# Nanobody replacements against a dinitrogenase iron-molybdenum cofactor biosynthesis domain

A lysine stood beside an exposed valine and leucine on one helix of the target, a dinitrogenase iron-molybdenum cofactor biosynthesis domain-containing protein. A second, acidic helix and nearby loops completed the site. All structures and binding effects here were predicted by computer, not measured at the bench.

Target sequence: MKVAFPTEDGKTVSKHFGRSNYFLIYDTETKEKKLVENPHGKQRDVMGHVKLLKLLLKEGVSKVVCWNIGMRMREDLKEAGIKVELTDELDIPKCLGDKT

Starting nanobody (VHH): QVQLVESGGGSVQAGGSLRLSCAASGYTDSIFAVAWFRQAPGKGDERVAVIQIRGGYENYADSVKGRFTISQDNAKNTVYLQMNSLKPEDTALYYCASAVEIRRGTIIFNWGQGTQVTVSS

Here is the predicted structure of the unmutated complex.
């Protein structure tokens, strides 16, 4: 399955899910990591929820791991079949159980 | 409003194939994605496939990759799920959902009632 983490640097979970500049997408089957730009980003575009959902669906994301998320975005993700997991662990390698 | 009607379910032996249809009516021009979900007894809902209507991008759950194919026929406002090499584990109520943009940044989801698929060993 594919898991997305909001991030600024590919290494730490951003505390702002919808406002991070990137997502790190991790494929648990292949162990591949992909850093993608967040179309919602800094610009607070009113279309940002749709653009973000389209990105996550295009990448095949089935779970998001984040520190915090807005209630409307969490509902949209749930309705789209994307699980939301909240975490206090901000080190992405630790979230993955990575042995790097 | 978008209404979704599933069809094509039924009983089949393991190794068999079925094709499900998800026919959409209403404000179909605003649909940007359609997904197939399944609900098996004693399990939570699983999104098995999704297609983005205008981009054509498809994605599948790991459990069905290589066996299931999602597709669209825009002239009929219909999305299909071709299910091959069926297993008893695929037994579930299959239903489709549409994601609709109804105004700037607002997403509405619509759900069909579902069609039963039963795979016997």
């Amino acid at each position: 399955m594919k898991v997305a983490f909001p991030t600024e640097d590919g290494k730490t979970v951003s505390k702002h899910f919808g406002r991070s500049n990137y997502f790190l997408i991790y494929d648990t089957e292949t162990k591949e990591k992909k850093l993608v730009e967040n179309p919602h980003g800094k610009q607070r575009d009113v279309m940002g929820h749709v653009k973000l959902l389209k990105l996550l669906l295009k990448e095949g994301v089935s779970k998001v791991v984040c520190w915090n998320i807005g209630m409307r975005m969490r509902e949209d993700l749930k309705e789209a079949g994307i699980k939301v997991e909240l975490t206090d662990e901000l080190d992405i390698p630790k979230c993955l159980g990575d042995k790097t | 409003q978008v209404q979704l009607v599933e069809s094509g379910g039924g009983s089949v032996q393991a190794g068999g194939s079925l094709r499900l249809s998800c026919a959409a009516s209403g404000y179909t021009d605003s649909i940007f994605a359609v997904a197939w979900f399944r609900q098996a007894p004693g399990k939570g809902d699983e999104r098995v496939a999704v297609i983005q209507i205008r981009g054509g991008y498809e994605n599948y759950a790991d459990s069905v990759k290589g066996r299931f194919t999602i597709s669209q026929d825009n002239a009929k406002n219909t999305v299909y799920l071709q299910m091959n090499s069926l297993k008893p584990e695929d037994t579930a109520l299959y239903y489709c959902a549409s994601a609709v943009e109804i105004r700037r940044g607002t997403i509405i989801f619509n759900w069909g009632q579902g069609t039963q698929v039963t795979v016997s060993s």

Each step was compared with the parent sequence, meaning the best design up to that point. All replacements were in the binder, and numbering is sequential along each chain rather than by an antibody scheme.

## p.Glu101Asp

Glu101 in CDR3 rested against target Met47 and Val50. With p.Glu101Asp the design ranked far lower and was dropped. No reliable complex emerged. Aspartate keeps the charge but is one methylene shorter, so it may have lacked the reach to cover these hydrophobic residues.

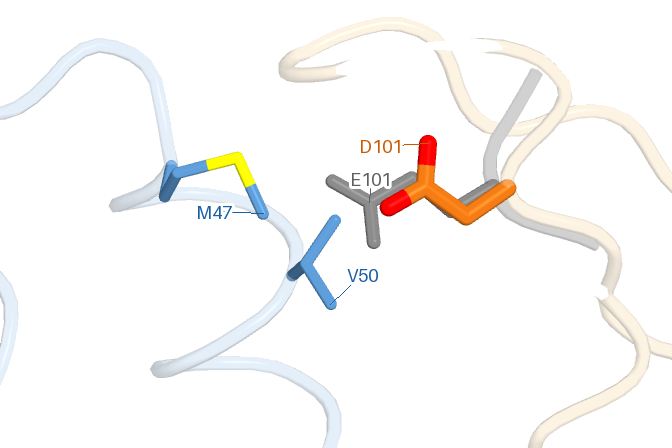
p.Glu101Asp laid onto the parent's pose near Met47 and Val50, with the old side chain gray, the new one orange and target residues blue. In every panel, a dashed line is a polar contact in that particular model; the description keeps to bonds found in a majority of the models.

## p.Tyr57Leu

The replacement p.Tyr57Leu removed a CDR2 ring that lay against target Lys58. This variant was expected to be a much weaker binder, and the parent stayed. Its placement was uncertain, leaving no contacts to explain why leucine fared poorly.

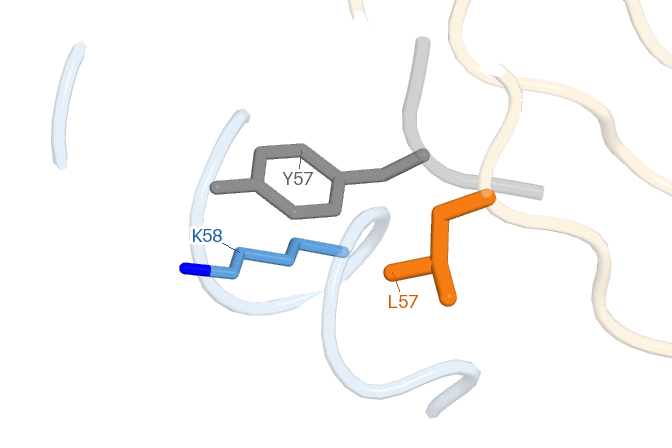
p.Tyr57Leu beside target Lys58.

## p.Phe32Ile and p.Phe109Tyr

This step paired p.Phe32Ile in CDR1 with p.Phe109Tyr in CDR3. Phe32 had touched target Val50, Leu53 and Lys54, while Phe109 met target Asp76, Glu79 and Ala80. The pair ranked far below the parent and was discarded. No dependable pose was found, and either change could have been responsible.

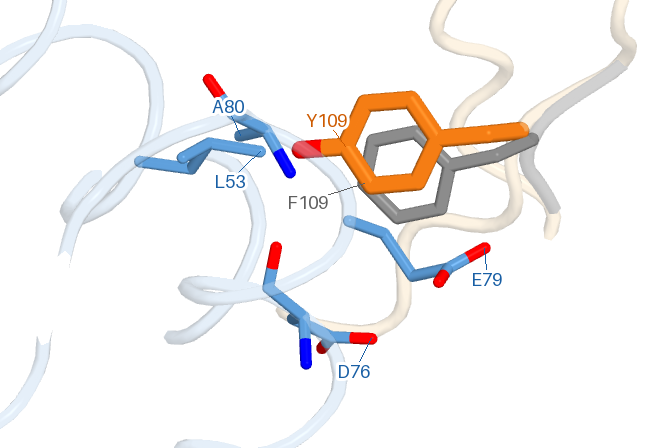
p.Phe109Tyr laid onto the parent's pose, with target Leu53, Asp76, Glu79 and Ala80.

## p.Tyr57Phe and p.Phe109Ser

Here p.Tyr57Phe took the hydroxyl off the ring beside target Lys58, and p.Phe109Ser removed the ring on target Asp76, Glu79 and Ala80. A much weaker binder was predicted, so neither was kept. The complex was poorly defined. Serine would cover little of the helix, but the two effects could not be separated.

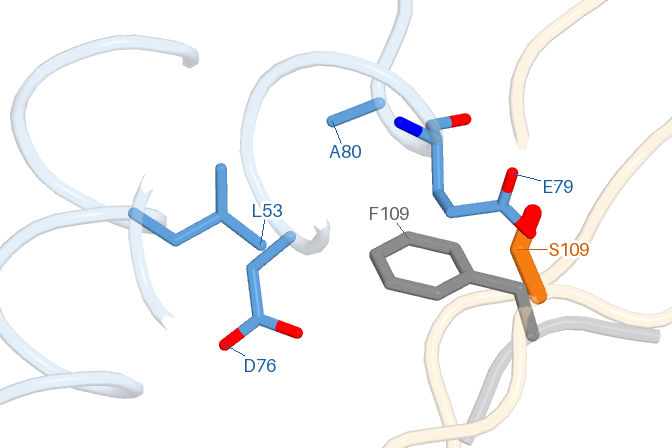
p.Phe109Ser laid onto the parent's pose, with target Leu53, Asp76, Glu79 and Ala80.

## p.Phe32Trp

The ring next to target Val50, Leu53 and Lys54 was enlarged by p.Phe32Trp. The design ranked much lower and was set aside. It had no trustworthy binding mode, perhaps because the indole was too bulky for the space against the helix.

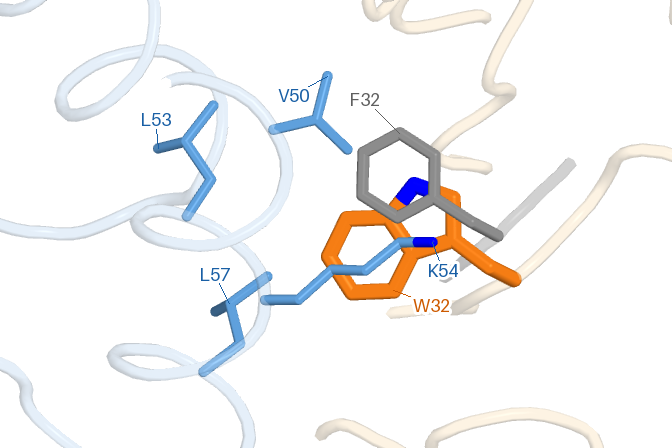
p.Phe32Trp with target Val50, Leu53, Lys54 and Leu57.

## p.Asn59Gln

Asn59 in CDR2 hydrogen-bonded to the backbone of target Leu57 and Lys58 and touched Gly60. Lengthening it through p.Asn59Gln left the ranking about level, and asparagine was retained.

Gln59 kept the bond to Lys58, lost that to Leu57, and lay along target Lys58, Glu59 and Gly60. Binder Phe37 gained contact with target Ala80, while binder Trp111 lost its hydrogen bond to target Glu79. These changes probably offset one another.

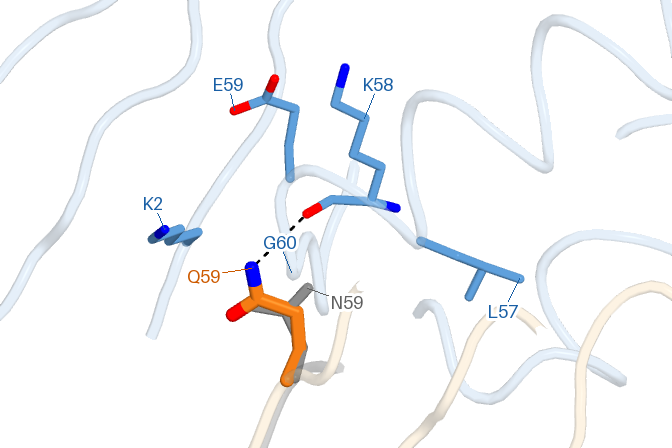
p.Asn59Gln with target Lys2, Leu57, Lys58, Glu59 and Gly60.

## p.Gly55Asp

The replacement p.Gly55Asp added an acid at a CDR2 position that had no lasting target contact. The variant was expected to be a stronger binder and became the parent sequence.

Asp55 formed a salt bridge with target Lys54. Pairing a carboxylate with this lysine-rich helix likely outweighed the loss of the bond from binder Asn59 to target Leu57.

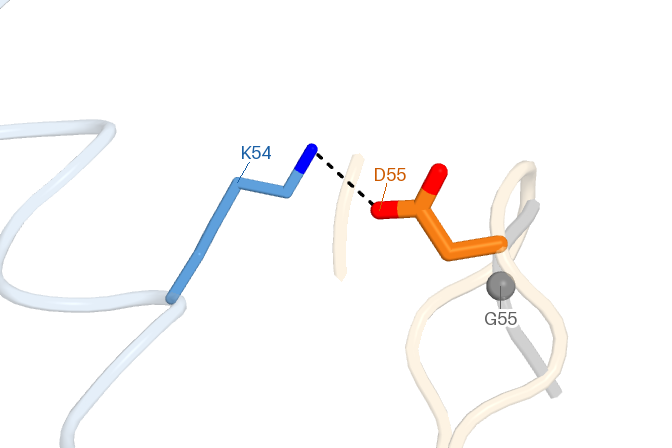
p.Gly55Asp beside target Lys54.

## p.Glu101Phe

With p.Glu101Phe, an aromatic ring replaced the glutamate on target Met47 and Val50. This ranked far lower than the new parent and was not adopted. No convincing complex was obtained. Despite the hydrophobic neighbors, the position may have needed a flexible, charged side chain.

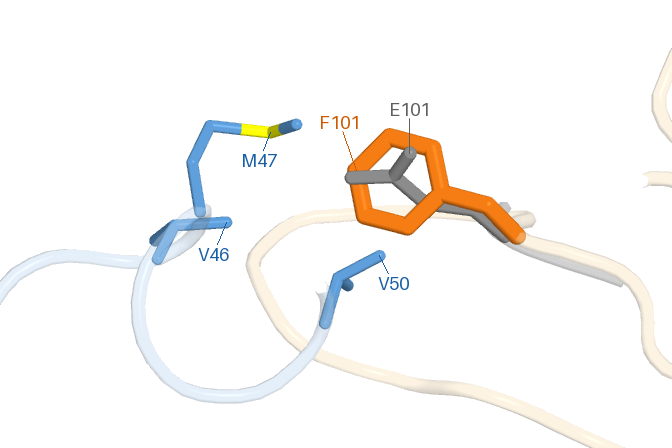
p.Glu101Phe with target Val46, Met47 and Val50.

## p.Asn59Asp and p.Arg104Gln

In this step p.Asn59Asp changed the amide that bonded to target Lys58's backbone and touched Gly60, while p.Arg104Gln changed a CDR3 residue that only grazed target Val46. Predicted binding was much weaker, and both were dropped.

The pose was unresolved. Aspartate cannot donate a side-chain hydrogen bond to a backbone carbonyl as asparagine and glutamine can, which is a plausible cause, though neither replacement was tested alone.

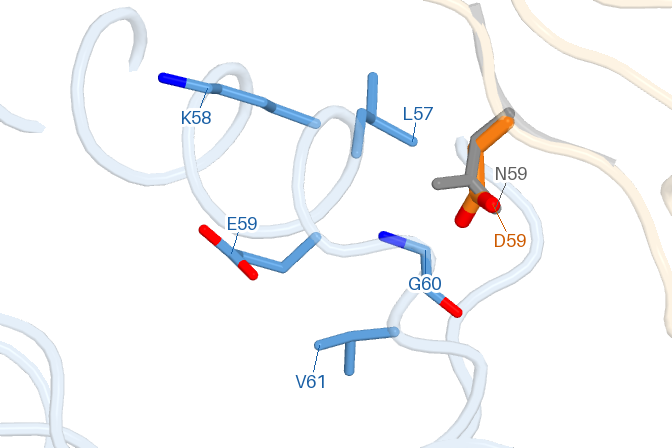
p.Asn59Asp laid onto the parent's pose, with target Leu57, Lys58, Glu59, Gly60 and Val61.

## p.Gln52Met

Gln52 in CDR2 leaned on target Lys54 and hydrogen-bonded to its backbone. The p.Gln52Met variant ranked higher and took over as parent.

Met52 spread across target Lys54, Leu57 and Lys58, where leucine and the lysines' hydrocarbon stems probably suited a flexible nonpolar chain. Binder Asp55 switched its salt bridge to Lys58, binder Glu101 paired with Lys54, and binder Asn59 regained its bond to Leu57. Binder Phe32 lost contact with target Val50 and Leu53, so the gain may have reflected this whole rearrangement.

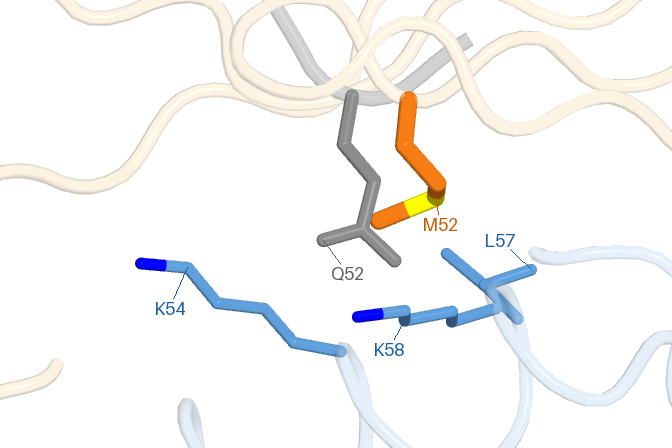
p.Gln52Met with target Lys54, Leu57 and Lys58.

## p.Tyr57Thr and p.Thr106Gly

Two side chains shrank together: p.Tyr57Thr at the contact with target Lys58, and p.Thr106Gly at a CDR3 residue hydrogen-bonded to target Arg72. The result was expected to be a stronger binder, and both were carried forward.

Thr57 still touched Lys58, so a ring was not essential there, while Gly106 only brushed Arg72. Binder Arg47 gained contact with target Gly81, binder Asn59 bonded to target Lys58's backbone, and binder Phe109 reached target Leu53. The loops may have settled more snugly, but neither replacement could be credited alone.

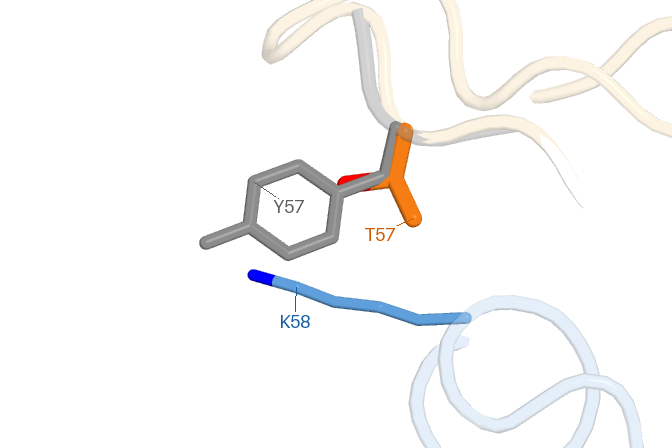
p.Tyr57Thr beside target Lys58.

## p.Phe109Tyr

Phe109 now spanned target Leu53, Asp76, Glu79 and Ala80. On its own, p.Phe109Tyr ranked lower, so phenylalanine stayed.

Tyr109 hydrogen-bonded to the backbone of Asp76 and kept its neighbors on that helix but lost Leu53, and binder Phe37 lost target Ala80. Accommodating the hydroxyl apparently cost more in hydrophobic packing than the bond returned.

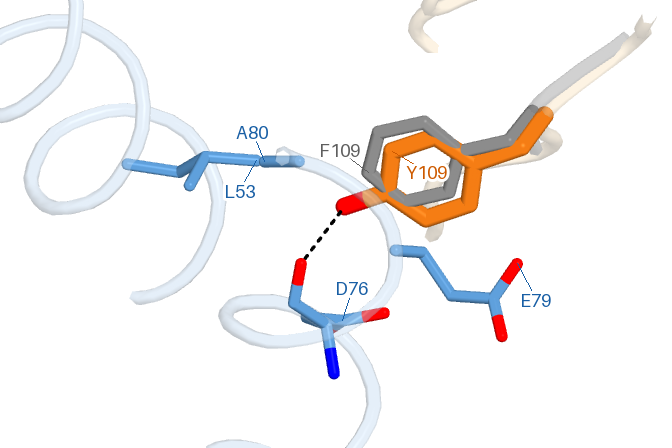
p.Phe109Tyr with target Leu53, Asp76, Glu79 and Ala80.

## p.Met52Leu

The replacement p.Met52Leu put a branched chain where methionine covered target Lys54, Leu57 and Lys58. A weaker binder was expected, and the parent was kept.

Leu52 touched only Leu57 and Lys58. Binder Phe32 regained target Leu53, and binder Arg47 lost target Gly81. Methionine's longer reach across Lys54 probably mattered, beyond hydrophobicity alone.

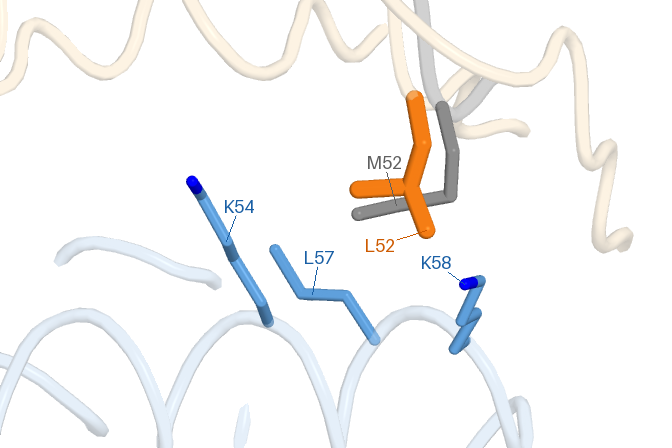
p.Met52Leu with target Lys54, Leu57 and Lys58.

## p.Gly105Asp

Gly105 in CDR3 made only glancing contact with target Val46, Met47 and Val50. After p.Gly105Asp the ranking was essentially unchanged, and glycine remained.

Asp105 nestled against target Met47, Gly48 and His49, hydrogen-bonded to the backbone of Gly48, His49 and Val50, and bonded through its own backbone to target Arg72. Binder Ile107 gained target Asp76, while binder Glu101 lost Met47. The cost of stripping water from the carboxylate may have cancelled the new bonds.

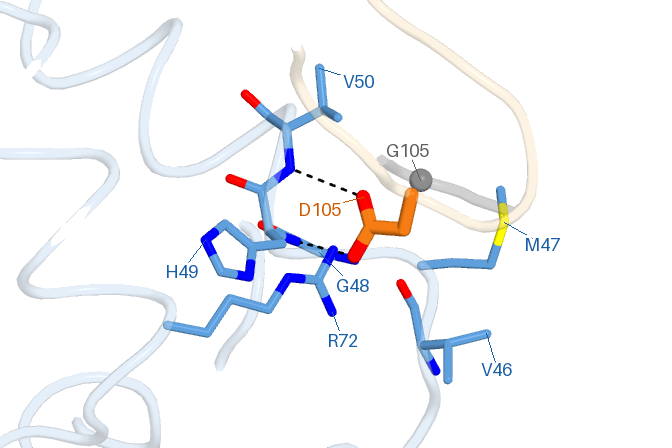
p.Gly105Asp with target Val46, Met47, Gly48, His49, Val50 and Arg72.

## p.Arg54Ala

The replacement p.Arg54Ala trimmed a CDR2 side chain that had no persistent target contact. Predicted binding was about the same, and the parent stood. Ala54 also stayed clear of the target, consistent with a position outside the interface, although binder Arg47 lost its contact with target Gly81.

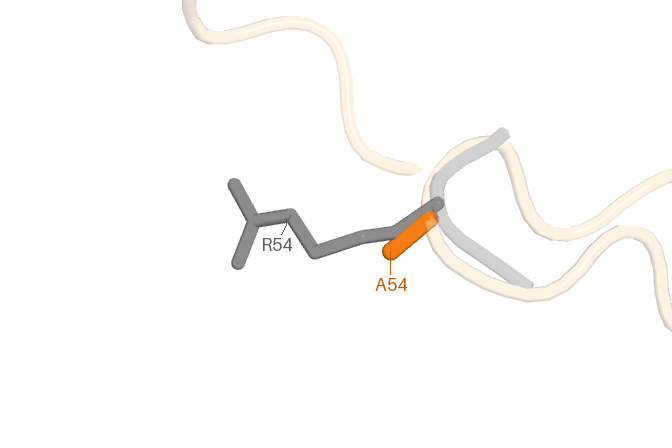
p.Arg54Ala, with no target residue close enough to be drawn.

## p.Glu101Phe in the current parent

When p.Glu101Phe was tried again, Glu101 had a salt bridge to target Lys54 as well as its contacts with Met47 and Val50. The variant ranked lower and was not kept.

Phe101 preserved that packing but could not pair with the lysine, and binder Phe109 lost target Leu53. The missing charge was a likely cause.

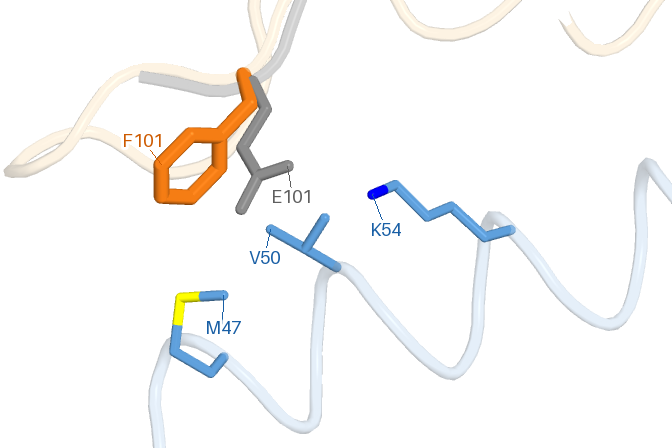
p.Glu101Phe with target Met47, Val50 and Lys54.

## p.Phe109Met

The ring bridging target Leu53, Asp76, Glu79 and Ala80 gave way to a flexible chain in p.Phe109Met. This design was expected to be a far weaker binder and was discarded.

Met109 touched only Glu79, and binder Met52 lost target Lys54. A flat, rigid, nonpolar ring seemed necessary to span the two helices.

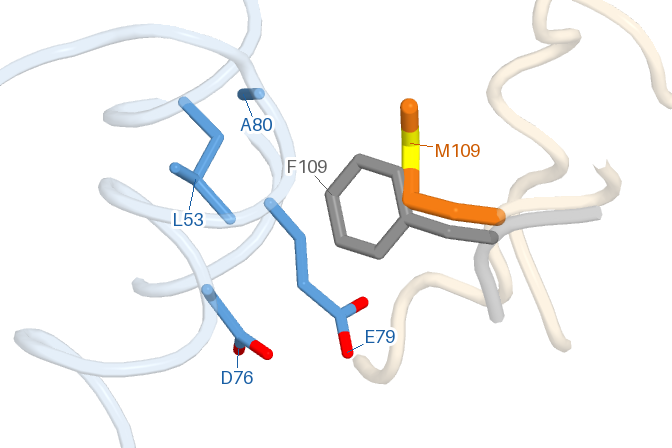
p.Phe109Met with target Leu53, Asp76, Glu79 and Ala80.

## Final design

The best design carried p.Gln52Met, p.Gly55Asp, p.Tyr57Thr and p.Thr106Gly. It ranked far higher than the starting nanobody, and its interface was predicted with confidence.

Final sequence: QVQLVESGGGSVQAGGSLRLSCAASGYTDSIFAVAWFRQAPGKGDERVAVIMIRDGTENYADSVKGRFTISQDNAKNTVYLQMNSLKPEDTALYYCASAVEIRRGGIIFNWGQGTQVTVSS

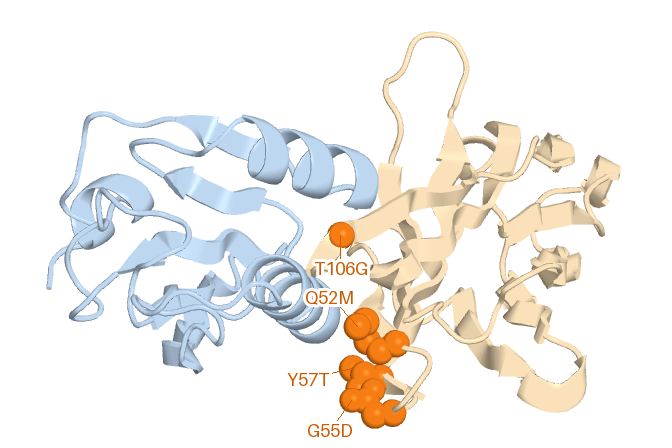
The final complex, with the target pale blue, the binder pale orange and side chains that differ from the start as orange spheres.

## What the predictions favored

Target Lys54 and Lys58 were best served by a long nonpolar chain across their stems and acids at their tips. Binder Met52 supplied the first, and Glu101 and Asp55 the second. Binder Phe32 also rested on Lys54 and Thr57 on Lys58, though threonine was only tested alongside Gly106.

Target Leu53, Asp76, Glu79 and Ala80 favored a plain phenyl ring at binder position 109, with binder Ile107 covering target Val50 and Leu53. The backbone around target Leu57 and Lys58 suited an amide at binder position 59. Framework residues, never varied, completed the interface: Phe37 and Arg47 around target Ala80 and Gly81, Asp62 at target Met1, and Trp111 on target Glu79.

The predictions argued against tryptophan at binder position 32, leucine at 52 or 57, aspartate or phenylalanine at 101, and tyrosine or methionine at 109. Extra hydrogen bonds at 105 or 109 brought no predicted benefit. The favored combination was close nonpolar packing with acids paired to the target's lysines.